# Nanobody variants against the tRNA-binding domain of a phenylalanine–tRNA ligase

This site asks a binder to cover aliphatic side chains on several strands while also accommodating the acidic residues, amides and backbone groups around them. The target is the tRNA-binding domain of the phenylalanine–tRNA ligase beta subunit from Mycoplasmoides gallisepticum, and the binder is a 118-residue nanobody. Every structure and binding effect described here is computed, not measured.

Target sequence: FSMIDYLIIGKIFTIKKHPHAEKLNICSIQISDNKFINIISDSPNLFDQTKVLNKYVIVAMEGAELPNGITVINRDIRGMNSSGLLCSYADLNPQSSEYLSEYDSKNIIILDKANLGDTEVY

Starting nanobody: EVQLVESGGGLVQAGGSLRLSCAASGFTYIAVADGWYRQAPGKQRVVVASIFVDGKTLYPDSVKGRFTISRDNAKNTVYLQMNSLKPEDTAVYYCAKLRLPRRVRLHWGQGTQVTVSS

Computed backbone of the complex, before any changes:
């Protein structure tokens, strides 16, 4: 058996615009000292890189069943691979954006202090 | 096992205020999110306030400006301040915590009744 952690702490290393989609960013996310994954995201706060680069995020790994009913899968999006999900406030809320303001709820959660790969948050 | 106990419900006239409390035990990690939900008879349970690990709060438009969620980590307690209550706010109110790390599941309390008379 193994203990599978579906939500872990990662760090945003780089953000690049998706070459084939104006509202998507390709994020290189550090998940351990020597391991990085790419995650494609449409979260609005990723466009202000000065506020998010080198900050910590909650990463949902493949297989995570989020409270909003989504199961995270690794997939290609417009020809680029995405290996997880950067959790937004909406992703961690069991109701859809119908009940919450869309602009706030689509932003990803950003933490100033954390430890890579942890499942605990300060 | 996480145990959540809601308190502070009751009967109040329209325009009044109530403060709900959710005391948690058996939980030593900071939750990714805490929330207050309500369920009126014959309706599905819906969120009315969320507070996330970073302290950000979110509210649906129906309660924004009237309800305030807050958290006291030292007491392991989450609060819901409800002001300007309307009869439509009548429901059983539940608190919930989003637990890490394995299967992402909400932990629920038993609920507290809030009744707002006109």
């Amino acid at each position: 058996f193994s203990m599978i952690d579906y939500l872990i702490i990662g760090k945003i290393f780089t953000i690049k615009k998706h070459p084939h989609a104006e509202k998507l960013n390709i994020c290189s996310i550090q998940i351990s000292d020597n391991k990085f994954i790419n995650i494609i995201s449409d979260s609005p706060n990723l466009f202000d890189q000065t506020k998010v680069l080198n900050k910590y995020v909650i990463v949902a790994m493949e297989g995570a069943e989020l409270p909003n009913g989504i199961t995270v899968i690794n997939r290609d999006i417009r020809g680029m691979n995405s290996s997880g999900l950067l959790c937004s406030y909406a992703d961690l809320n069991p109701q859809s954006s119908e009940y919450l303001s869309e602009y706030d709820s689509k932003n990803i959660i950003i933490l100033d202090k954390a430890n890579l790969g942890d499942t605990e948050v300060y | 096992e996480v145990q959540l106990v809601e308190s502070g419900g009751g009967l109040v006239q329209a325009g009044g205020s109530l403060r709900l409390s959710c005391a948690a035990s058996g939980f030593t990690y900071i939750a990714v999110a805490d929330g207050w939900y309500r369920q009126a008879p014959g309706k599905q349970r819906v969120v009315v306030a969320s507070i996330f690990v970073d302290g950000k709060t979110l509210y649906p438009d129906s309660v924004k400006g009237r309800f305030t969620i807050s958290r006291d980590n030292a007491k392991n307690t989450v609060y819901l301040q409800m002001n300007s209550l309307k009869p439509e706010d009548t429901a059983v109110y539940y608190c919930a915590k989003l637990r890490l790390p394995r299967r992402v599941r909400l932990h629920w309390g038993q609920g507290t009744q809030v009744t707002v008379s006109s």

Numbering runs sequentially along each chain, without an antibody scheme. Each mutant is compared with the parent, meaning the best design so far.

## V104K

Predicted binding is weaker with V104K in CDR3. The valine lies against target L7, E65 and P67, whereas the lysine reaches only target M3 and forms no salt bridge with E65. Losing that compact packing probably explains the cost.

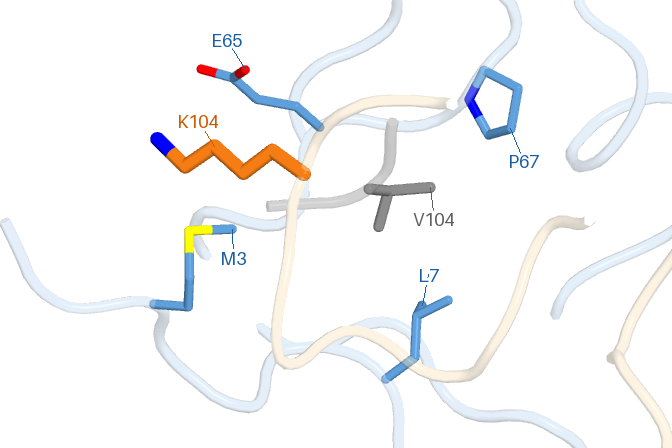
V104K, with the old side chain in gray, the new one in orange, and target M3, L7, E65 and P67 in blue. In every panel, a dashed line is a polar contact in that particular model; the text goes by what most predictions agree on, which may be fewer bonds.

## D54S

The CDR2 mutant D54S ranks far lower than the parent. The aspartate hydrogen-bonds to target Y89 and rests against Y89 and I109. Serine may be too short to do the same, but the mutant cannot be placed reliably on the target, so its contacts are unknown.

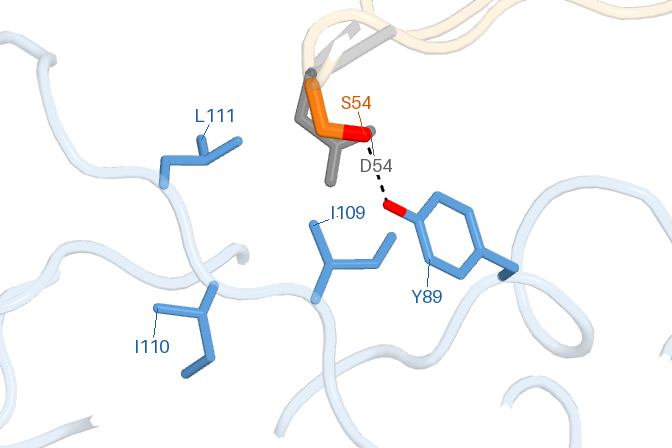
D54S beside target Y89, I109, I110 and L111.

## V53Y

V53Y, also in CDR2, is predicted to destabilize the complex. Tyrosine touches target L111 and V121 just as valine does, but neighbouring binder D54 loses contact with target I109. The ring seems to disturb the loop's fit without finding a new partner.

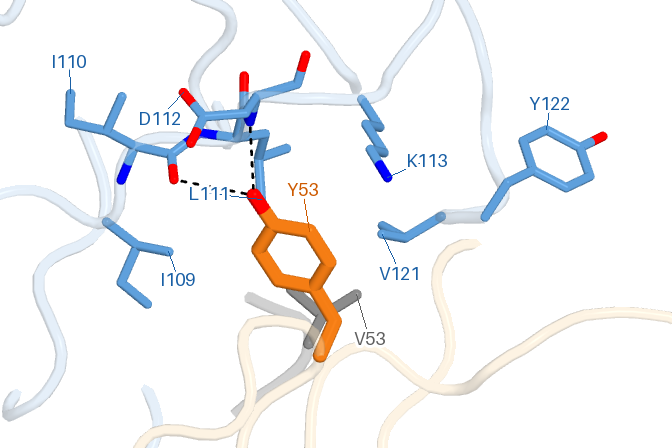
V53Y among target residues including I109, L111, V121 and Y122.

## Y29R

Y29R in CDR1 leaves predicted binding about the same, and the parent stays. The tyrosine's hydrogen bond to target E120 becomes a salt bridge, and the arginine also meets target Y122. The cost of desolvating the charges may offset the benefit of pairing them.

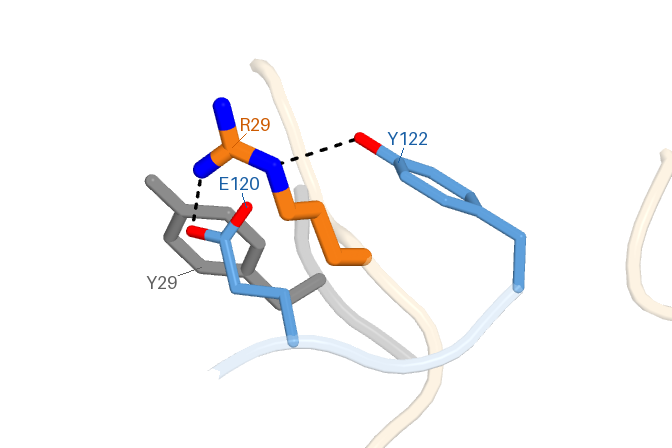
Y29R with target E120 and Y122.

## D54F

With D54F, the design ranks lower. Phenylalanine cannot form the aspartate's hydrogen bond to target Y89, and it leaves Y89 and I109 for target L111 and V121. The nanobody shifts, and its S50 switches hydrogen-bond partner from target N93 to Y99. The new hydrophobic contacts apparently do not repay the loss of the original arrangement.

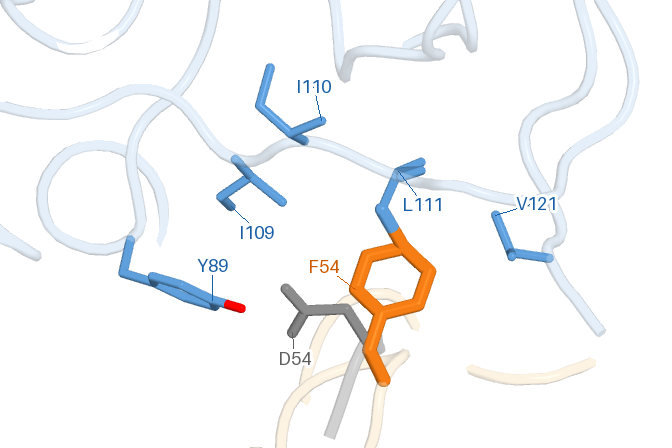
D54F near target Y89, I109, L111 and V121.

## P101G

Predicted binding is much stronger with P101G in CDR3, and this mutant becomes the parent. Proline sits against target D5 and T119 and makes a main-chain hydrogen bond with target Y6. Glycine gives up that packing but pairs with the backbones of both Y6 and L7. Nearby, binder L100 gains target I8 and I9, and binder V104 gains target Y6.

Unlike proline, glycine has a backbone NH to donate and can adopt a wide range of angles. Either property could let CDR3 settle more closely along the target strand.

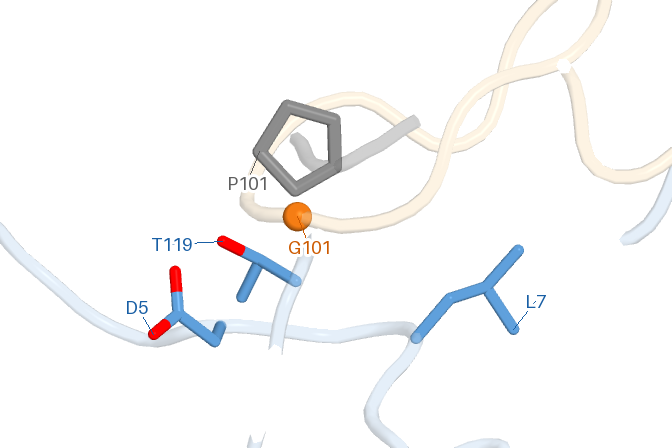
P101G with target D5, L7 and T119.

## V53E

V53E is predicted to destabilize the complex severely. Of the valine's target partners, glutamate keeps L111 and loses V121, while adding a backbone-mediated hydrogen bond with Y89. The nanobody moves, separating its Y29, Y37 and F52 from target E120, P94 and L92, respectively. A carboxylate is probably costly on this aliphatic patch.

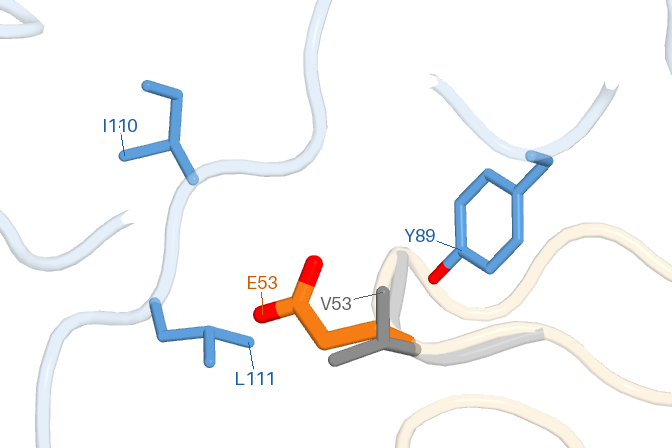
V53E with target Y89, I110 and L111, the old binder superimposed on the new pose.

## L106Y

The CDR3 change L106Y ranks higher and is carried forward. Leucine has no consistent target partner, but tyrosine lies against target P67 and P94 and hydrogen-bonds to the backbone of L92. Binder S50 and L58 also gain target Y99, although binder F52 loses L92. Aromatic rings pack well against prolines, so a ring bearing a hydroxyl plausibly serves both the nonpolar and polar groups here.

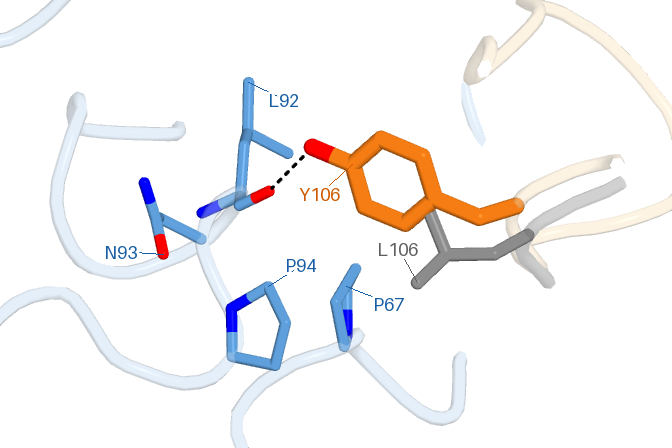
L106Y beside target P67, L92, N93 and P94.

## T28R and L58I

Together, T28R and L58I are predicted to stabilize the complex, and both enter the parent. In CDR1, arginine simply retains the threonine's main-chain hydrogen bond with target V121. In CDR2, isoleucine contacts target S96 and L100 where leucine touches Y99.

Binder V47 and S50 likewise move from target Y99 to S96, and binder Y37 exchanges packing against target P94 for a hydrogen bond to N93. This suggests a better fit around target S96, but neither change is tested alone, so the credit belongs to the pair.

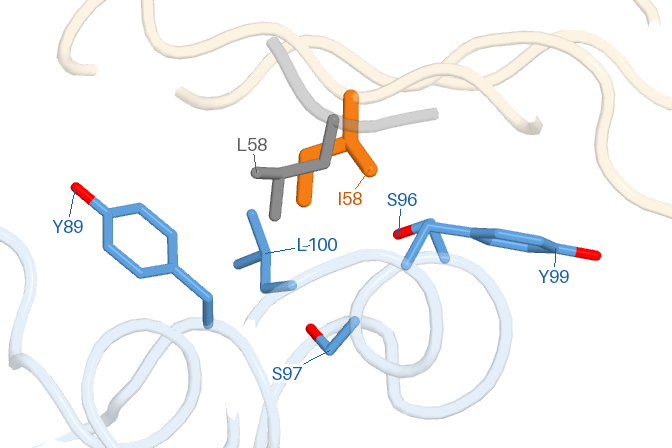
L58I with target Y89, S96, S97, Y99 and L100.

## L98V and R102L

When CDR3 carries L98V and R102L, predicted binding is far weaker. In the parent, L98 covers target P67 and L92, and R102 runs along target M3, I4 and D5. The valine only grazes target L7, P67 and L92, and the new leucine hardly reaches target Y6. Both replacements look too short, though their separate costs are unknown.

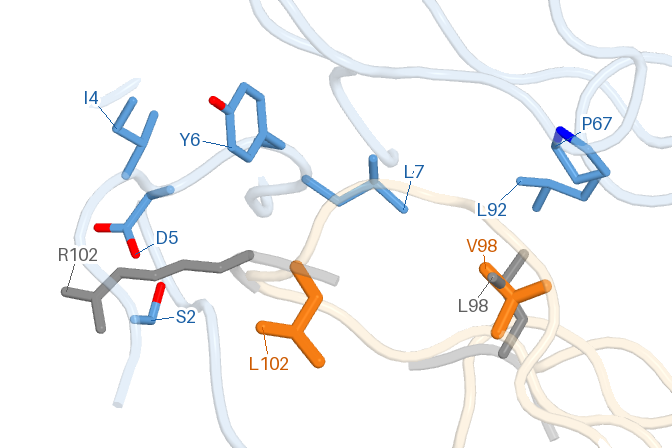
L98V and R102L among target residues including I4, D5, Y6, L7, P67 and L92.

## R105P

R105P in CDR3 ranks much lower. The arginine forms a salt bridge with target E65, while proline finds no lasting contact. Elsewhere, binder I30 loses its backbone pairing with target T119, and binder Y37 its bond to target N93. Both the missing charge and proline's constraint on the loop could contribute.

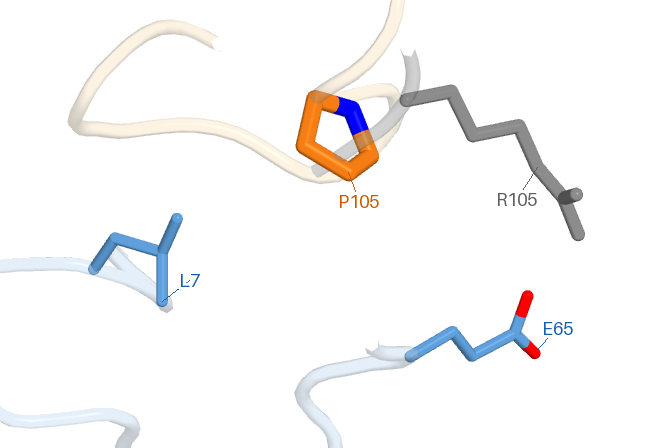
R105P with target L7 and E65.

## R28M and V53Y

Combining R28M with V53Y is predicted to destabilize the complex greatly. Methionine preserves the main-chain bond to target V121, but tyrosine holds only target L111 where valine also holds I109. Binder Y37 loses its bond to target N93, and binder V47 and S50 part from target S96. The result agrees with V53Y alone, but the parent differs, so the larger drop cannot be assigned to R28M.

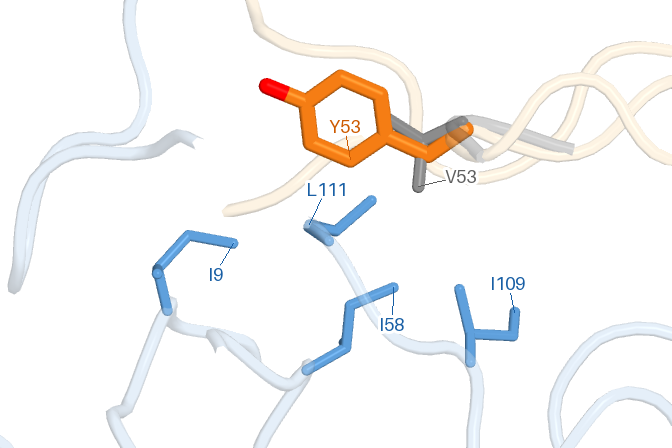
V53Y with target I9, I58, I109 and L111.

## V53I and V104K

The mutant carrying V53I and V104K ranks lower. Isoleucine keeps target I109 and L111 and adds target I58. Lysine keeps target Y6 and this time forms a salt bridge with E65, but gives up the valine's contacts with L7 and L66. Lost packing at binder position 104 would fit the single V104K result, while the effect of V53I remains unresolved.

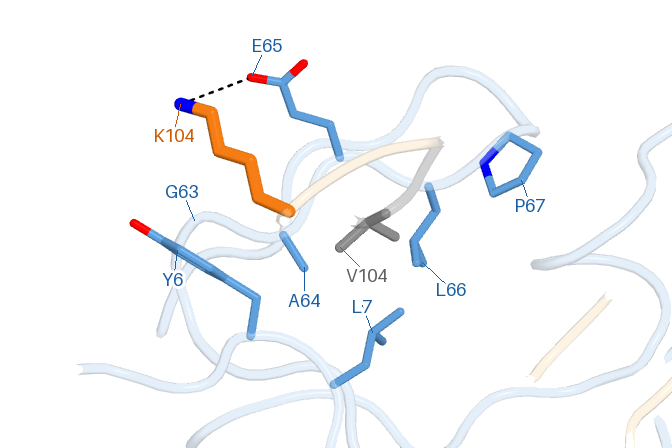
V104K near target Y6, L7, E65, L66 and P67.

## G101R and R105Y

With G101R and R105Y, predicted binding is much weaker. Glycine's backbone pairing with target Y6 and L7 gives way to a glancing contact, and tyrosine offers nothing lasting in place of the salt bridge to target E65. Binder Y37 and V47 also lose hydrogen bonds to target N93 and Q95. Either change could unseat CDR3.

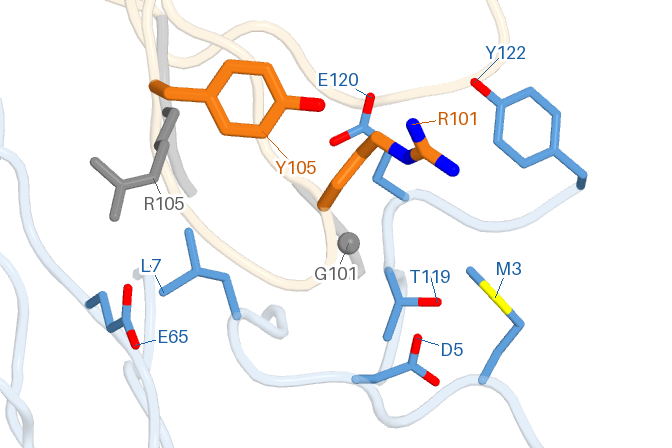
G101R and R105Y with target M3, D5, L7, E65 and T119.

## F27M

F27M in CDR1 makes predicted binding weaker. Neither side chain consistently touches the target, so direct contacts do not explain the result. Binder I30, Y37 and V47 lose interactions with target D118, N93 and S96, respectively, perhaps because the phenylalanine helps shape the nanobody's binding surface from within.

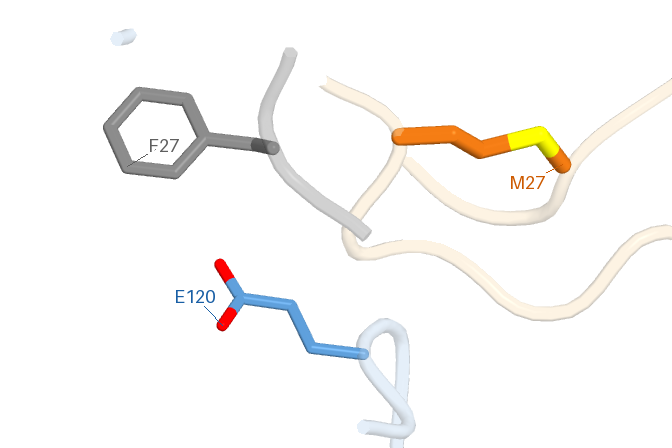
F27M with target E120.

## V32W

The CDR1 mutant V32W ranks far lower. Valine touches only target I58, while tryptophan also reaches L7, I9 and V121. However, binder I30 leaves target D118 and T119, switching its backbone pairing from T119 to V121. The bulky ring appears to gain its contacts by displacing the loop.

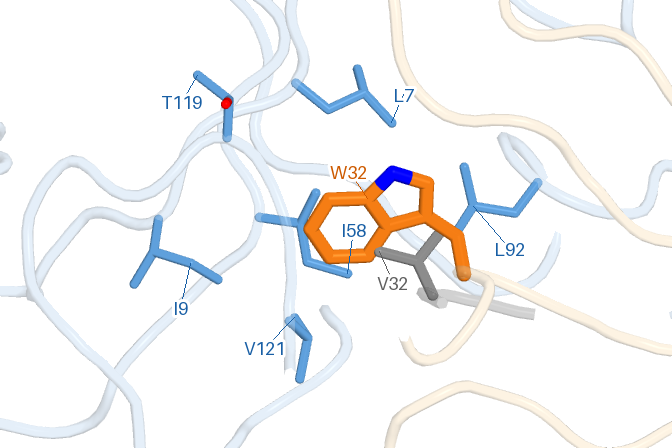
V32W among target L7, I9, I58, L92, T119 and V121.

## L100V

L100V in CDR3 is predicted to destabilize the complex sharply. Leucine spans target L7, I8, I9, I58 and T119, and valine retains only L7. Binder I30 and Y37 also lose hydrogen bonds to target T119 and N93. This aliphatic patch seems to require reach as well as hydrophobicity.

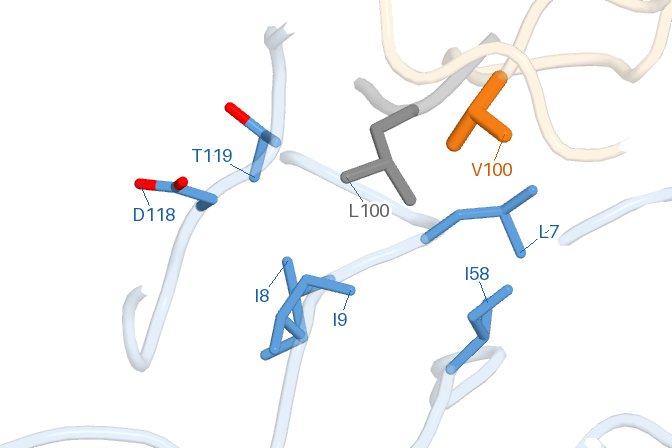
L100V with target L7, I8, I9, I58, D118 and T119.

## V53F

V53F ranks lower than the parent. Phenylalanine keeps the valine's contact with target L111 but loses I109, and binder L100 parts from target I58. Since tyrosine also fares worse here, the ring's bulk is a likelier problem than the hydroxyl.

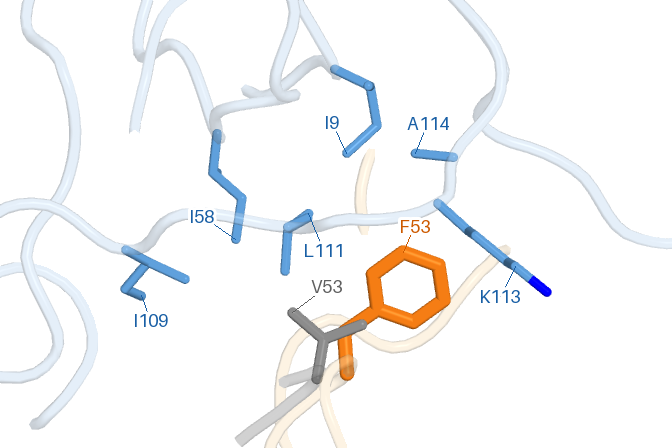
V53F near target I9, I58, I109 and L111.

## The resulting design

The best design carries T28R, L58I, P101G and L106Y. It ranks far higher than the start, and its interface is predicted with confidence.

Final nanobody: EVQLVESGGGLVQAGGSLRLSCAASGFRYIAVADGWYRQAPGKQRVVVASIFVDGKTIYPDSVKGRFTISRDNAKNTVYLQMNSLKPEDTAVYYCAKLRLGRRVRYHWGQGTQVTVSS

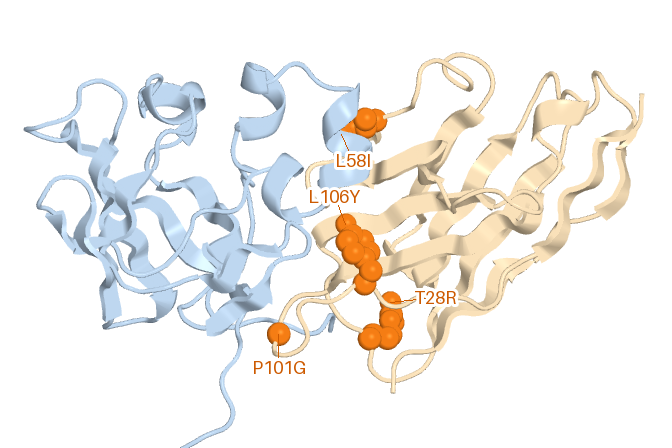
The final complex, with the target in pale blue, the binder in pale orange, and side chains that differ from the start as orange spheres.

## What this target wants from a binder

The predictions favor a CDR3 that pairs with the backbone of target Y6 and L7 through glycine at binder position 101. Around it, they favor a full-length leucine at 100, compact nonpolar packing at 104, an arginine at 105 facing target E65, and a tyrosine at 106 bridging target P67, L92 and N93. Binder L98 and R102 are supported as a pair.

In CDR2, they favor a small aliphatic residue at 53 against target I109 and L111, and an aspartate at 54 bonded to target Y89. Binder I58, favored together with R28, joins Y37, V47 and S50 along the target surface around N93 and S96. In CDR1, F27 and a small V32 appear to support the fit against target D118 to V121.

The predictions argue against rings or an acid at binder position 53, tryptophan at 32, a shorter residue at 100, proline at 101 or 105, and lysine at 104. Extra contacts or a new salt bridge do not by themselves bring stronger predicted binding.